# Nanobody edits against a secretion system C-terminal sorting domain

The target is a secretion system C-terminal sorting domain-containing protein from the Bacteroidota/Chlorobiota group.

Target sequence: MTAEIAMEEAYRLRAYPNPVQQRATVELAVKERQEGQGRLYDVLGRRVATLHSGPLPAQELRRLRLDASATGLVSGTYFLRVTGEDFVATEQMTVVR

Starting nanobody, numbered sequentially along the chain: EVQLQASGGGLVQPGGSLRLSCAASGITVKLNVMSWYRQAPGKQREVVATILSERQTPYQDSVEGRFTISRDMAKNTVYLQMNSLKPEDTAVYFCNAEDGSGDFVDYWGQGTQVTVSS

Predicted starting complex, target first:
């Protein structure tokens, strides 16, 4: 699900709710079209899931879905990491199950 | 071709300090997840510290507060500053890079020995 937006920042990343019980929404947008990926990491920095891999259109807000059950997440601290061609963005997320 | 060159190990007394370096080529330390692992004789390799971003640098509990992972973008190098070293820190230390481009591929450097002994 996407929507066109006007943005001055190079990227936008938000995730909610936090803490998450069952499902979270990850909002992601980039100013310039580029390849990117979104991955989830555990408390030690080990990869546990990939949420997005591929092109990110310019100035389109994407809403990705994180389902804790489908991803196999247990209660704990996780880090969402989004990488573009010249940026890295992270968000700390808490899973409560 | 991706290459990771780890260096800086040595013999130190308990309470001493060492700084490990991992020079990378073929990838950037800015865009890739960079980690330090260690392996003691007879044990499994374990993650010690990871740089996910400027703000998120998770550590194994046993080293938090004593070790600091960092990077220098101009030199394309990752560091591990190890302070207050203990005999339990004796191990071969390896740097690791996760491929950030799409495939799940890890790159490993050769190890550097750290020995903490009286």
């Amino acid at each position: 699900m996407t929507a066109e937006i006007a943005m001055e920042e190079a990227y936008r990343l938000r995730a909610y709710p936090n803490p998450v019980q069952q499902r979270a929404t990850v909002e992601l947008a980039v100013k310039e079209r580029q390849e990117g990926q979104g991955r989830l990491y555990d408390v030690l920095g080990r990869r546990v899931a990939t949420l997005h891999s591929g092109p990110l259109p310019a100035q389109e807000l994407r809403r990705l879905r994180l389902d804790a059950s489908a991803t196999g997440l247990v209660s704990g601290t996780y880090f969402l990491r989004v990488t573009g061609e010249d940026f890295v963005a992270t968000e700390q997320m808490t899973v409560v199950r | 071709e991706v290459q990771l060159q780890a260096s800086g190990g040595g013999l130190v007394q308990p309470g001493g300090s060492l700084r490990l370096s991992c020079a990378a080529s073929g990838i950037t330390v800015k865009l890739n997840v960079m980690s330090w692992y260690r392996q003691a004789p007879g044990k499994q390799r374990e993650v010690v510290a990871t740089i996910l971003s400027e703000r998120q640098t998770p550590y194994q509990d046993s080293v938090e507060g004593r070790f600091t992972i960092s990077r220098d973008m101009a030199k394309n190098t990752v560091y591990l500053q190890m302070n207050s070293l203990k005999p339990e820190d004796t191990a071969v230390y390896f740097c690791n890079a996760e491929d950030g481009s799409g495939d799940f591929v890890d790159y490993w450097g050769q190890g550097t020995q750290v020995t903490v002994s009286s």

Every structure and binding effect described here is computed, not measured.

## The binder's loops and the target's strands

Problem: How does the starting nanobody respond to V33Y+L52V+D99Q, spread across its CDRs?

Solution: Predicted affinity falls sharply, so the start remains the parent sequence, the best design so far. Binder V33 and L52 both lie against target Y41 and R81, and the D99 backbone hydrogen-bonds to target R39. The variant has no reliable pose. Tyrosine may crowd this patch, or valine underfill it.

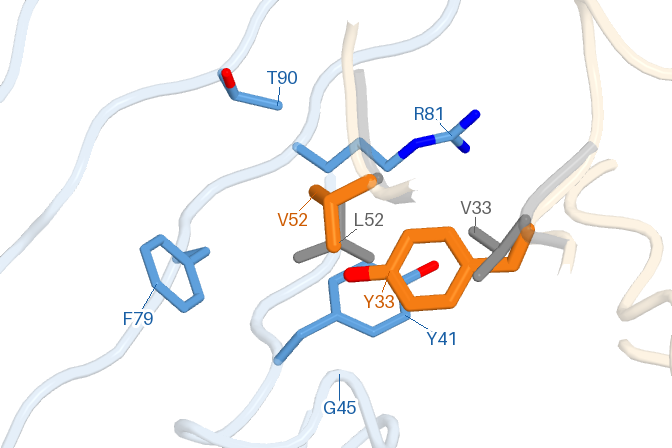
L52V and V33Y are overlaid on the parent pose near target Y41, F79 and R81, with old side chains gray, new ones orange and target residues blue. Throughout, dashed lines are the polar contacts of just the one model drawn; some don't hold up in repeat predictions, and the text doesn't count them.

Problem: What does S53Y+Q56W+F104W do in CDR2 and CDR3?

Solution: It ranks far worse. Binder Y53 touches target V88 and T90 but lacks serine's hydrogen bond to T90. W56 keeps target F79 and trades T90 for Q92, while W104 adds target V48 to R47. CDR1 loses its contacts with target D86, suggesting that the added bulk shifts the binder.

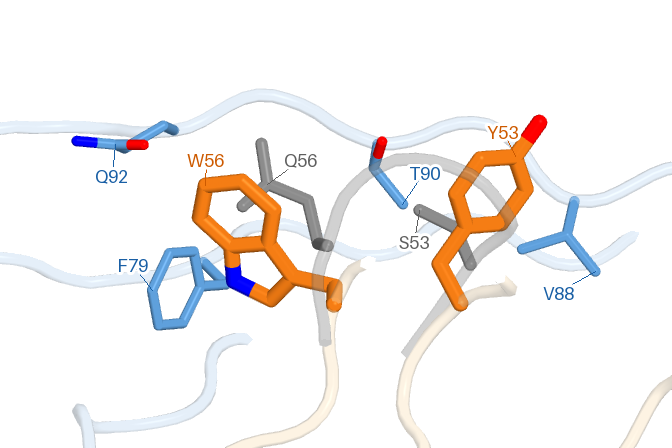
Q56W and S53Y are shown with target F79, V88, T90 and Q92.

Problem: How does T50V+S53E+D103N, also in CDR2 and CDR3, fare?

Solution: It is predicted to bind much worse, and its placement is uncertain. Valine lacks the hydroxyl with which binder T50 can bond to the target L44 backbone, and glutamate replaces the short serine bonded to target T90. Either could matter, while binder D103 has no stable contact to lose.

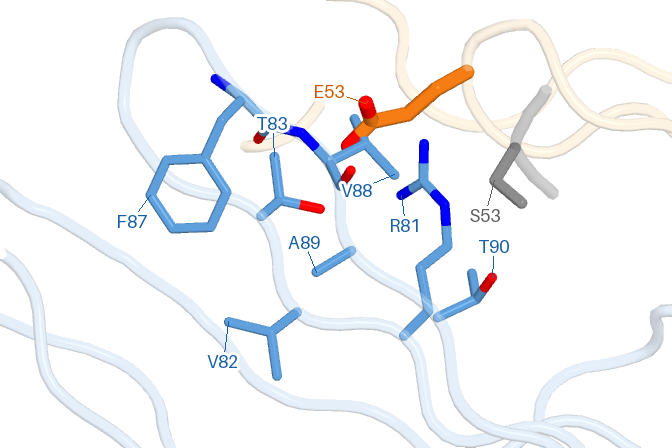
S53E is overlaid on the parent pose near target R81, V88 and T90.

## CDR3 and the surface around target Y41

Problem: What follows from F104Y in CDR3?

Solution: Predicted affinity is essentially unchanged, and the parent sequence stays. Either ring rests against target R47, and the added hydroxyl finds no partner.

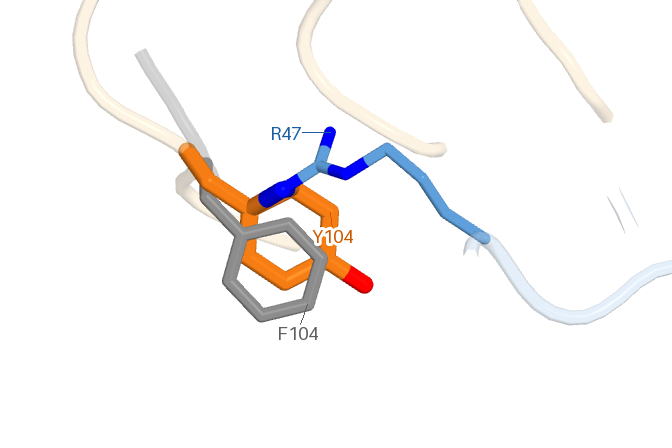
F104Y is shown beside target R47.

Problem: How does V33Q+E98Y+D103E, in CDR1 and CDR3, compare?

Solution: It ranks far worse, with no dependable pose. Binder E98 forms salt bridges with target R39 and R47 and a hydrogen bond with Y41, and tyrosine cannot supply that charge. Q33 also puts a polar group where valine meets target Y41 and R81, so the cause remains open.

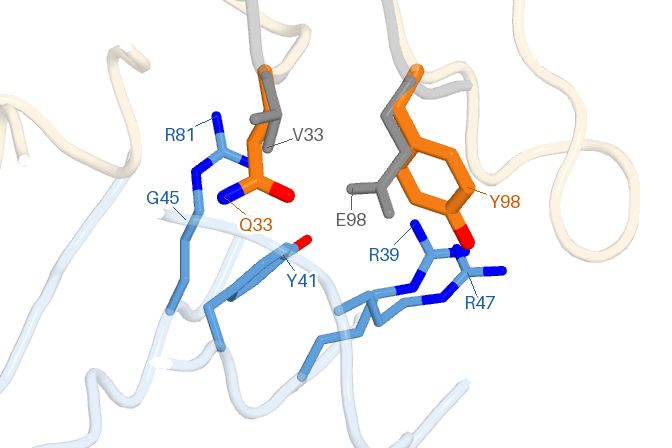
E98Y and V33Q are overlaid on the parent pose near target R39, Y41, R47 and R81.

Problem: What does V33I do in CDR1?

Solution: It is expected to hurt binding badly. Isoleucine still touches target Y41 and R81, but binder E98 loses its salt bridge to R39. Binder L52 leaves target G45, and P58 slips from target L44 to V43. The site appears too tight for an extra carbon.

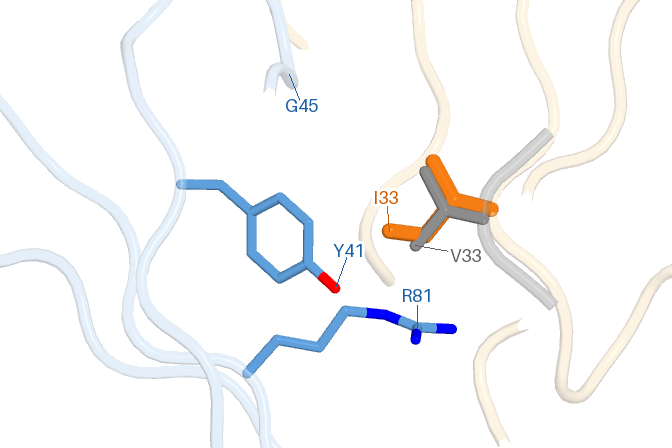
V33I is shown with target Y41, G45 and R81.

Problem: How does T50L+G100T, in CDR2 and CDR3, perform?

Solution: Predicted affinity falls steeply. Binder L50 still touches target G45 but loses the hydrogen bond to the L44 backbone, and L52 and P58 lose contact with that same loop. T100 keeps glycine's backbone bond to target Q37, so position 50 is the likelier cause.

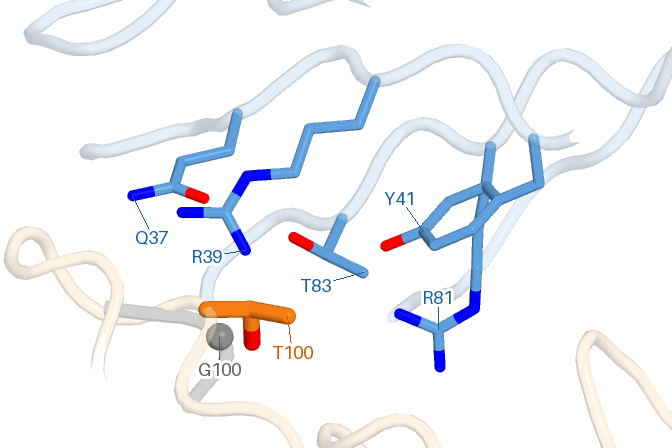
G100T is shown near target Q37, R39 and T83.

Problem: What is the effect of F104A in CDR3?

Solution: It is predicted to improve binding and enters the parent sequence. Alanine still touches target R47, so the ring seems unnecessary. Binder G100 loses its backbone bond to target Q37, and the contacts do not explain the gain.

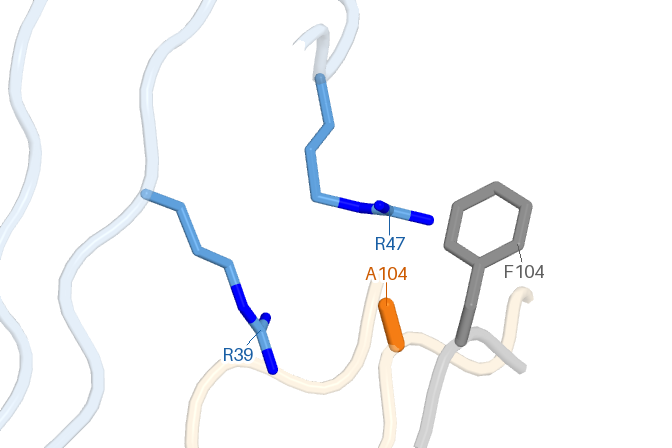
F104A is shown with target R39 and R47.

## CDR2, target F79 and the L44 loop

Problem: What happens with Q56T+P58L in CDR2?

Solution: Predicted affinity rises, and both edits are carried forward. Binder T56 keeps target F79 and now hydrogen-bonds to T90. L58 adds target V43 to proline's L44 and F79 contacts, plausibly covering this hydrophobic patch more fully. Elsewhere, binder N32 gains a backbone bond to target R81, and L52 leaves G45. Neither edit is tested alone.

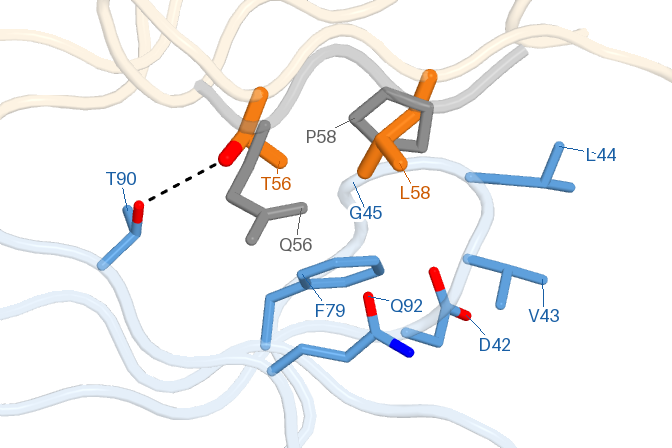
P58L and Q56T are shown with target V43, L44, F79 and T90.

Problem: How does K30R+S53T+L58M, in CDR1 and CDR2, rank?

Solution: It ranks worse. Binder R30 keeps the bond to the target D86 backbone, and M58 adds target G45 to leucine's contacts. However, T53 only grazes target V88 and T90. Positions 53 and 56 both lose their hydrogen bonds to T90, a plausible cause, and binder N32 loses its bond to target R81.

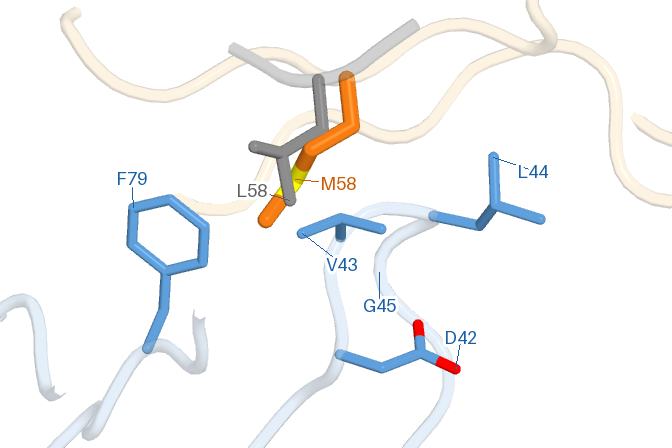
L58M is shown with target V43, L44, G45 and F79.

## Contacts along the target's arginines and D86

Problem: What comes of N32S+G100D+G102S in CDR1 and CDR3?

Solution: The variant is predicted to bind better and becomes the parent sequence. Binder S32 keeps the backbone bond to target R81. D100, like glycine, only brushes the target, and S102 loses glycine's backbone bonds to target Q37 and R39. Binder L31 also leaves target T83 and D86. These contacts do not explain the gain, though replacing glycines may stiffen CDR3.

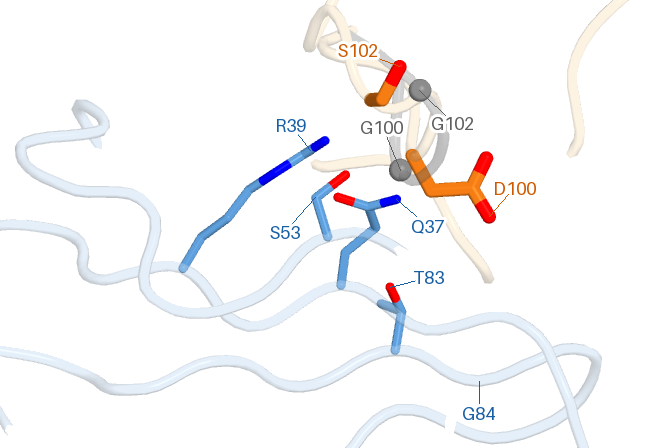
G100D and G102S are shown near target Q37, R39, S53 and T83.

Problem: What does L52Y do in CDR2?

Solution: It is predicted to impair binding severely, and no trustworthy pose emerges. Binder L52 nestles against target Y41, F79 and R81, with its backbone bonded to R81. A larger, rigid ring probably cannot fit there.

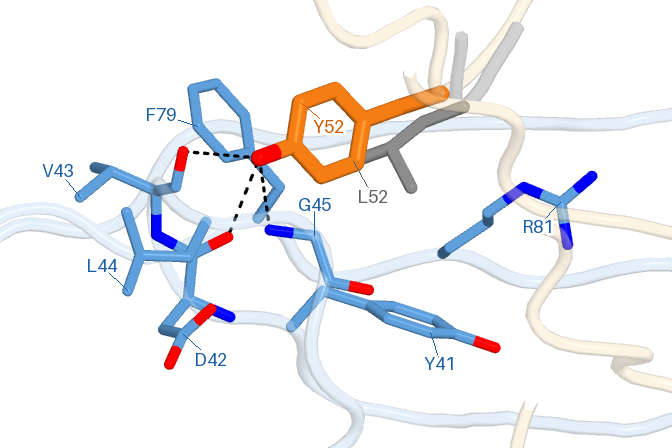
L52Y is overlaid on the parent pose near target Y41, F79 and R81.

Problem: How does A104N in CDR3 fare?

Solution: Predicted affinity falls. Asparagine replaces alanine's packing with a hydrogen bond to target R47. However, binder S32 loses its bond to target R81, and binder S53 lets go of T90. The new bond may come at the cost of the wider fit.

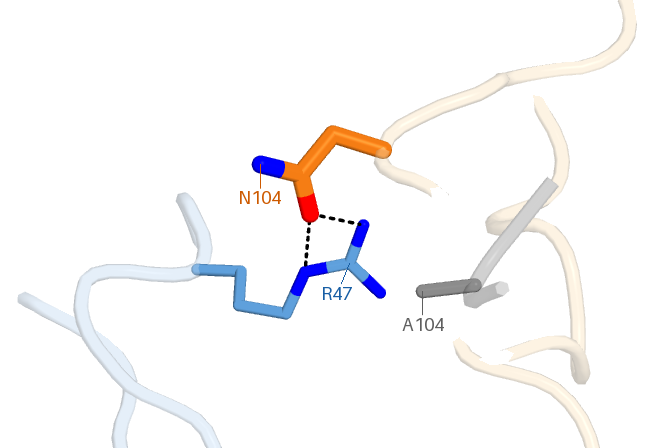
A104N is shown beside target R47, with the old binder overlaid on the new pose.

Problem: What does K30R+D100S+S102P change in CDR1 and CDR3?

Solution: It ranks about the same and is not kept. Binder R30 adds a salt bridge to its backbone contact with target D86, while binder S53 loses its packing against T90. Positions 100 and 102 still only skim the target. An exposed salt bridge may add little, or the effects may cancel.

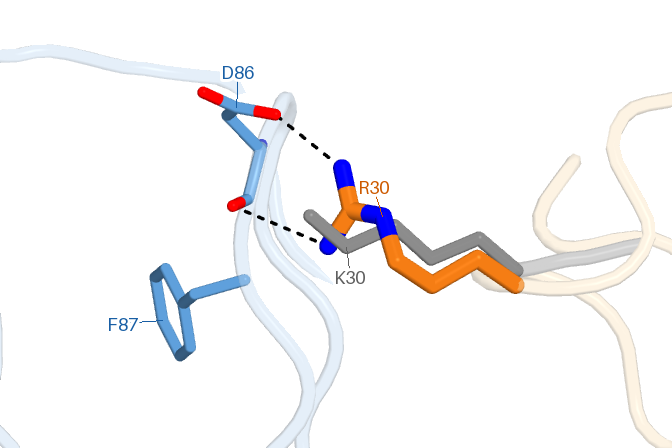
K30R is shown with target D86 and F87.

Problem: What is the effect of K30M in CDR1?

Solution: Predicted affinity holds level, and the parent sequence stands. Binder M30 gives up lysine's bond to the target D86 backbone, but rests against D86 and bonds to target R81 through its own backbone. A positive charge seems optional here.

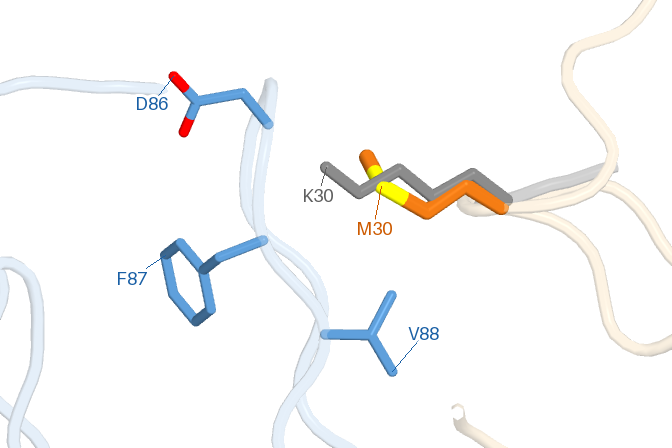
K30M is shown with target D86, F87 and V88.

## Side chains around target Y41 and F79

Problem: How does L52G+L58F in CDR2 compare?

Solution: It ranks far worse and cannot be placed reliably. Glycine removes the binder side chain lying against target Y41, F79 and R81. Phenylalanine may also crowd target V43, L44 and F79, where leucine sits. The two effects cannot be separated.

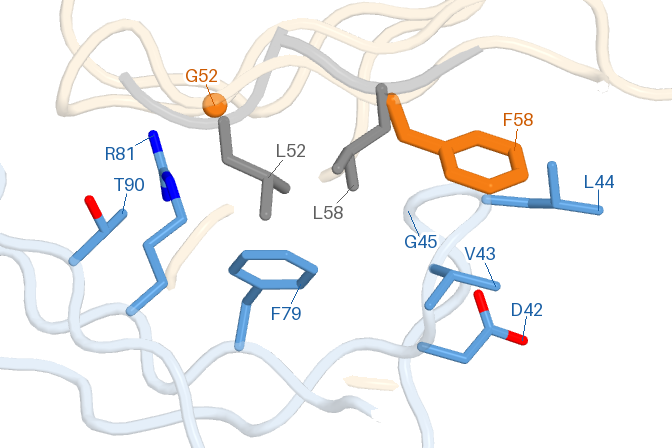
L58F and L52G are overlaid on the parent pose near target Y41, V43, L44, F79 and R81.

Problem: What follows from L31D+T50N+E98I across the CDRs?

Solution: It is expected to hurt binding greatly, and the pose is unresolved. Binder I98 cannot form glutamate's salt bridges to target R39 and R47. N50 may not reproduce threonine's bond to the target L44 backbone. D31 brings a negative charge near target E85 and D86, where leucine bonds to R81 through its backbone. Any of these could contribute.

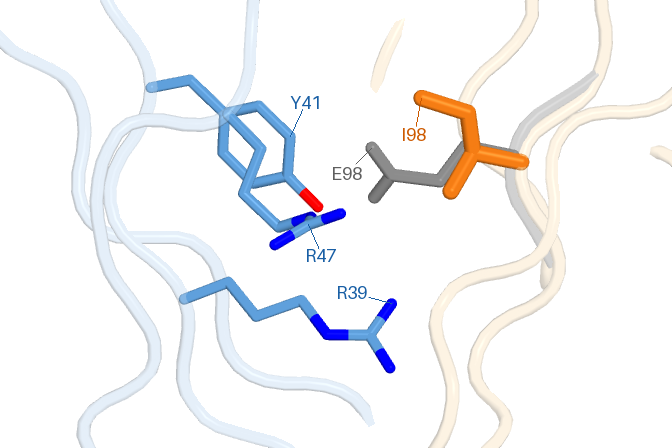
E98I is overlaid on the parent pose near target R39, Y41 and R47.

## What this target wants

The best design carries N32S+Q56T+P58L+G100D+G102S+F104A. It ranks far better than the start, and its interface is modelled with confidence.

Final sequence: EVQLQASGGGLVQPGGSLRLSCAASGITVKLSVMSWYRQAPGKQREVVATILSERTTLYQDSVEGRFTISRDMAKNTVYLQMNSLKPEDTAVYFCNAEDDSSDAVDYWGQGTQVTVSS

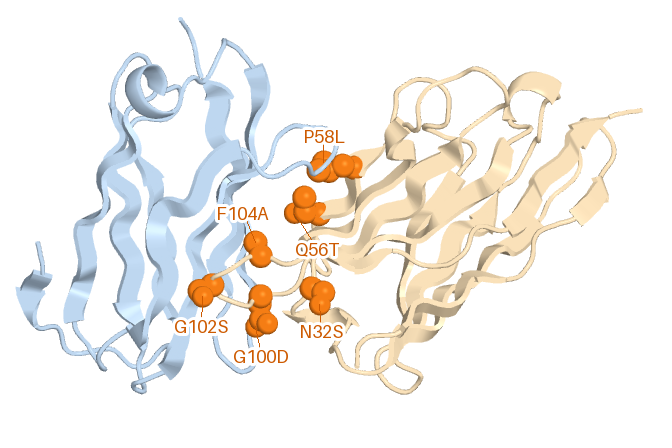
The final complex shows the target in pale blue, the binder in pale orange and the side chains changed from the start as orange spheres.

The predictions favor closely fitting aliphatic side chains at the center: binder V33 and L52 against target Y41 and R81, and L58 across target V43, L44 and F79. They favor small hydroxyl-bearing residues around that core, with binder T50 bonding to the target L44 backbone and binder S53 and T56 to T90. Acidic binder E98 pairs with target R39 and R47. Support for these polar residues and for L58 comes from combined edits, so their individual weight is uncertain.

Binder L31, S32, D99 and S101 hold target R81 and R39 through backbone bonds. Alanine is the best residue tried at binder position 104, while position 30 accepts lysine, arginine or methionine.

The predictions argue against extra bulk at binder positions 33 and 52, and more tentatively against losing the charge at 98 or the hydroxyls that meet target L44 and T90. An added salt bridge or hydrogen bond at the rim does not by itself raise predicted affinity.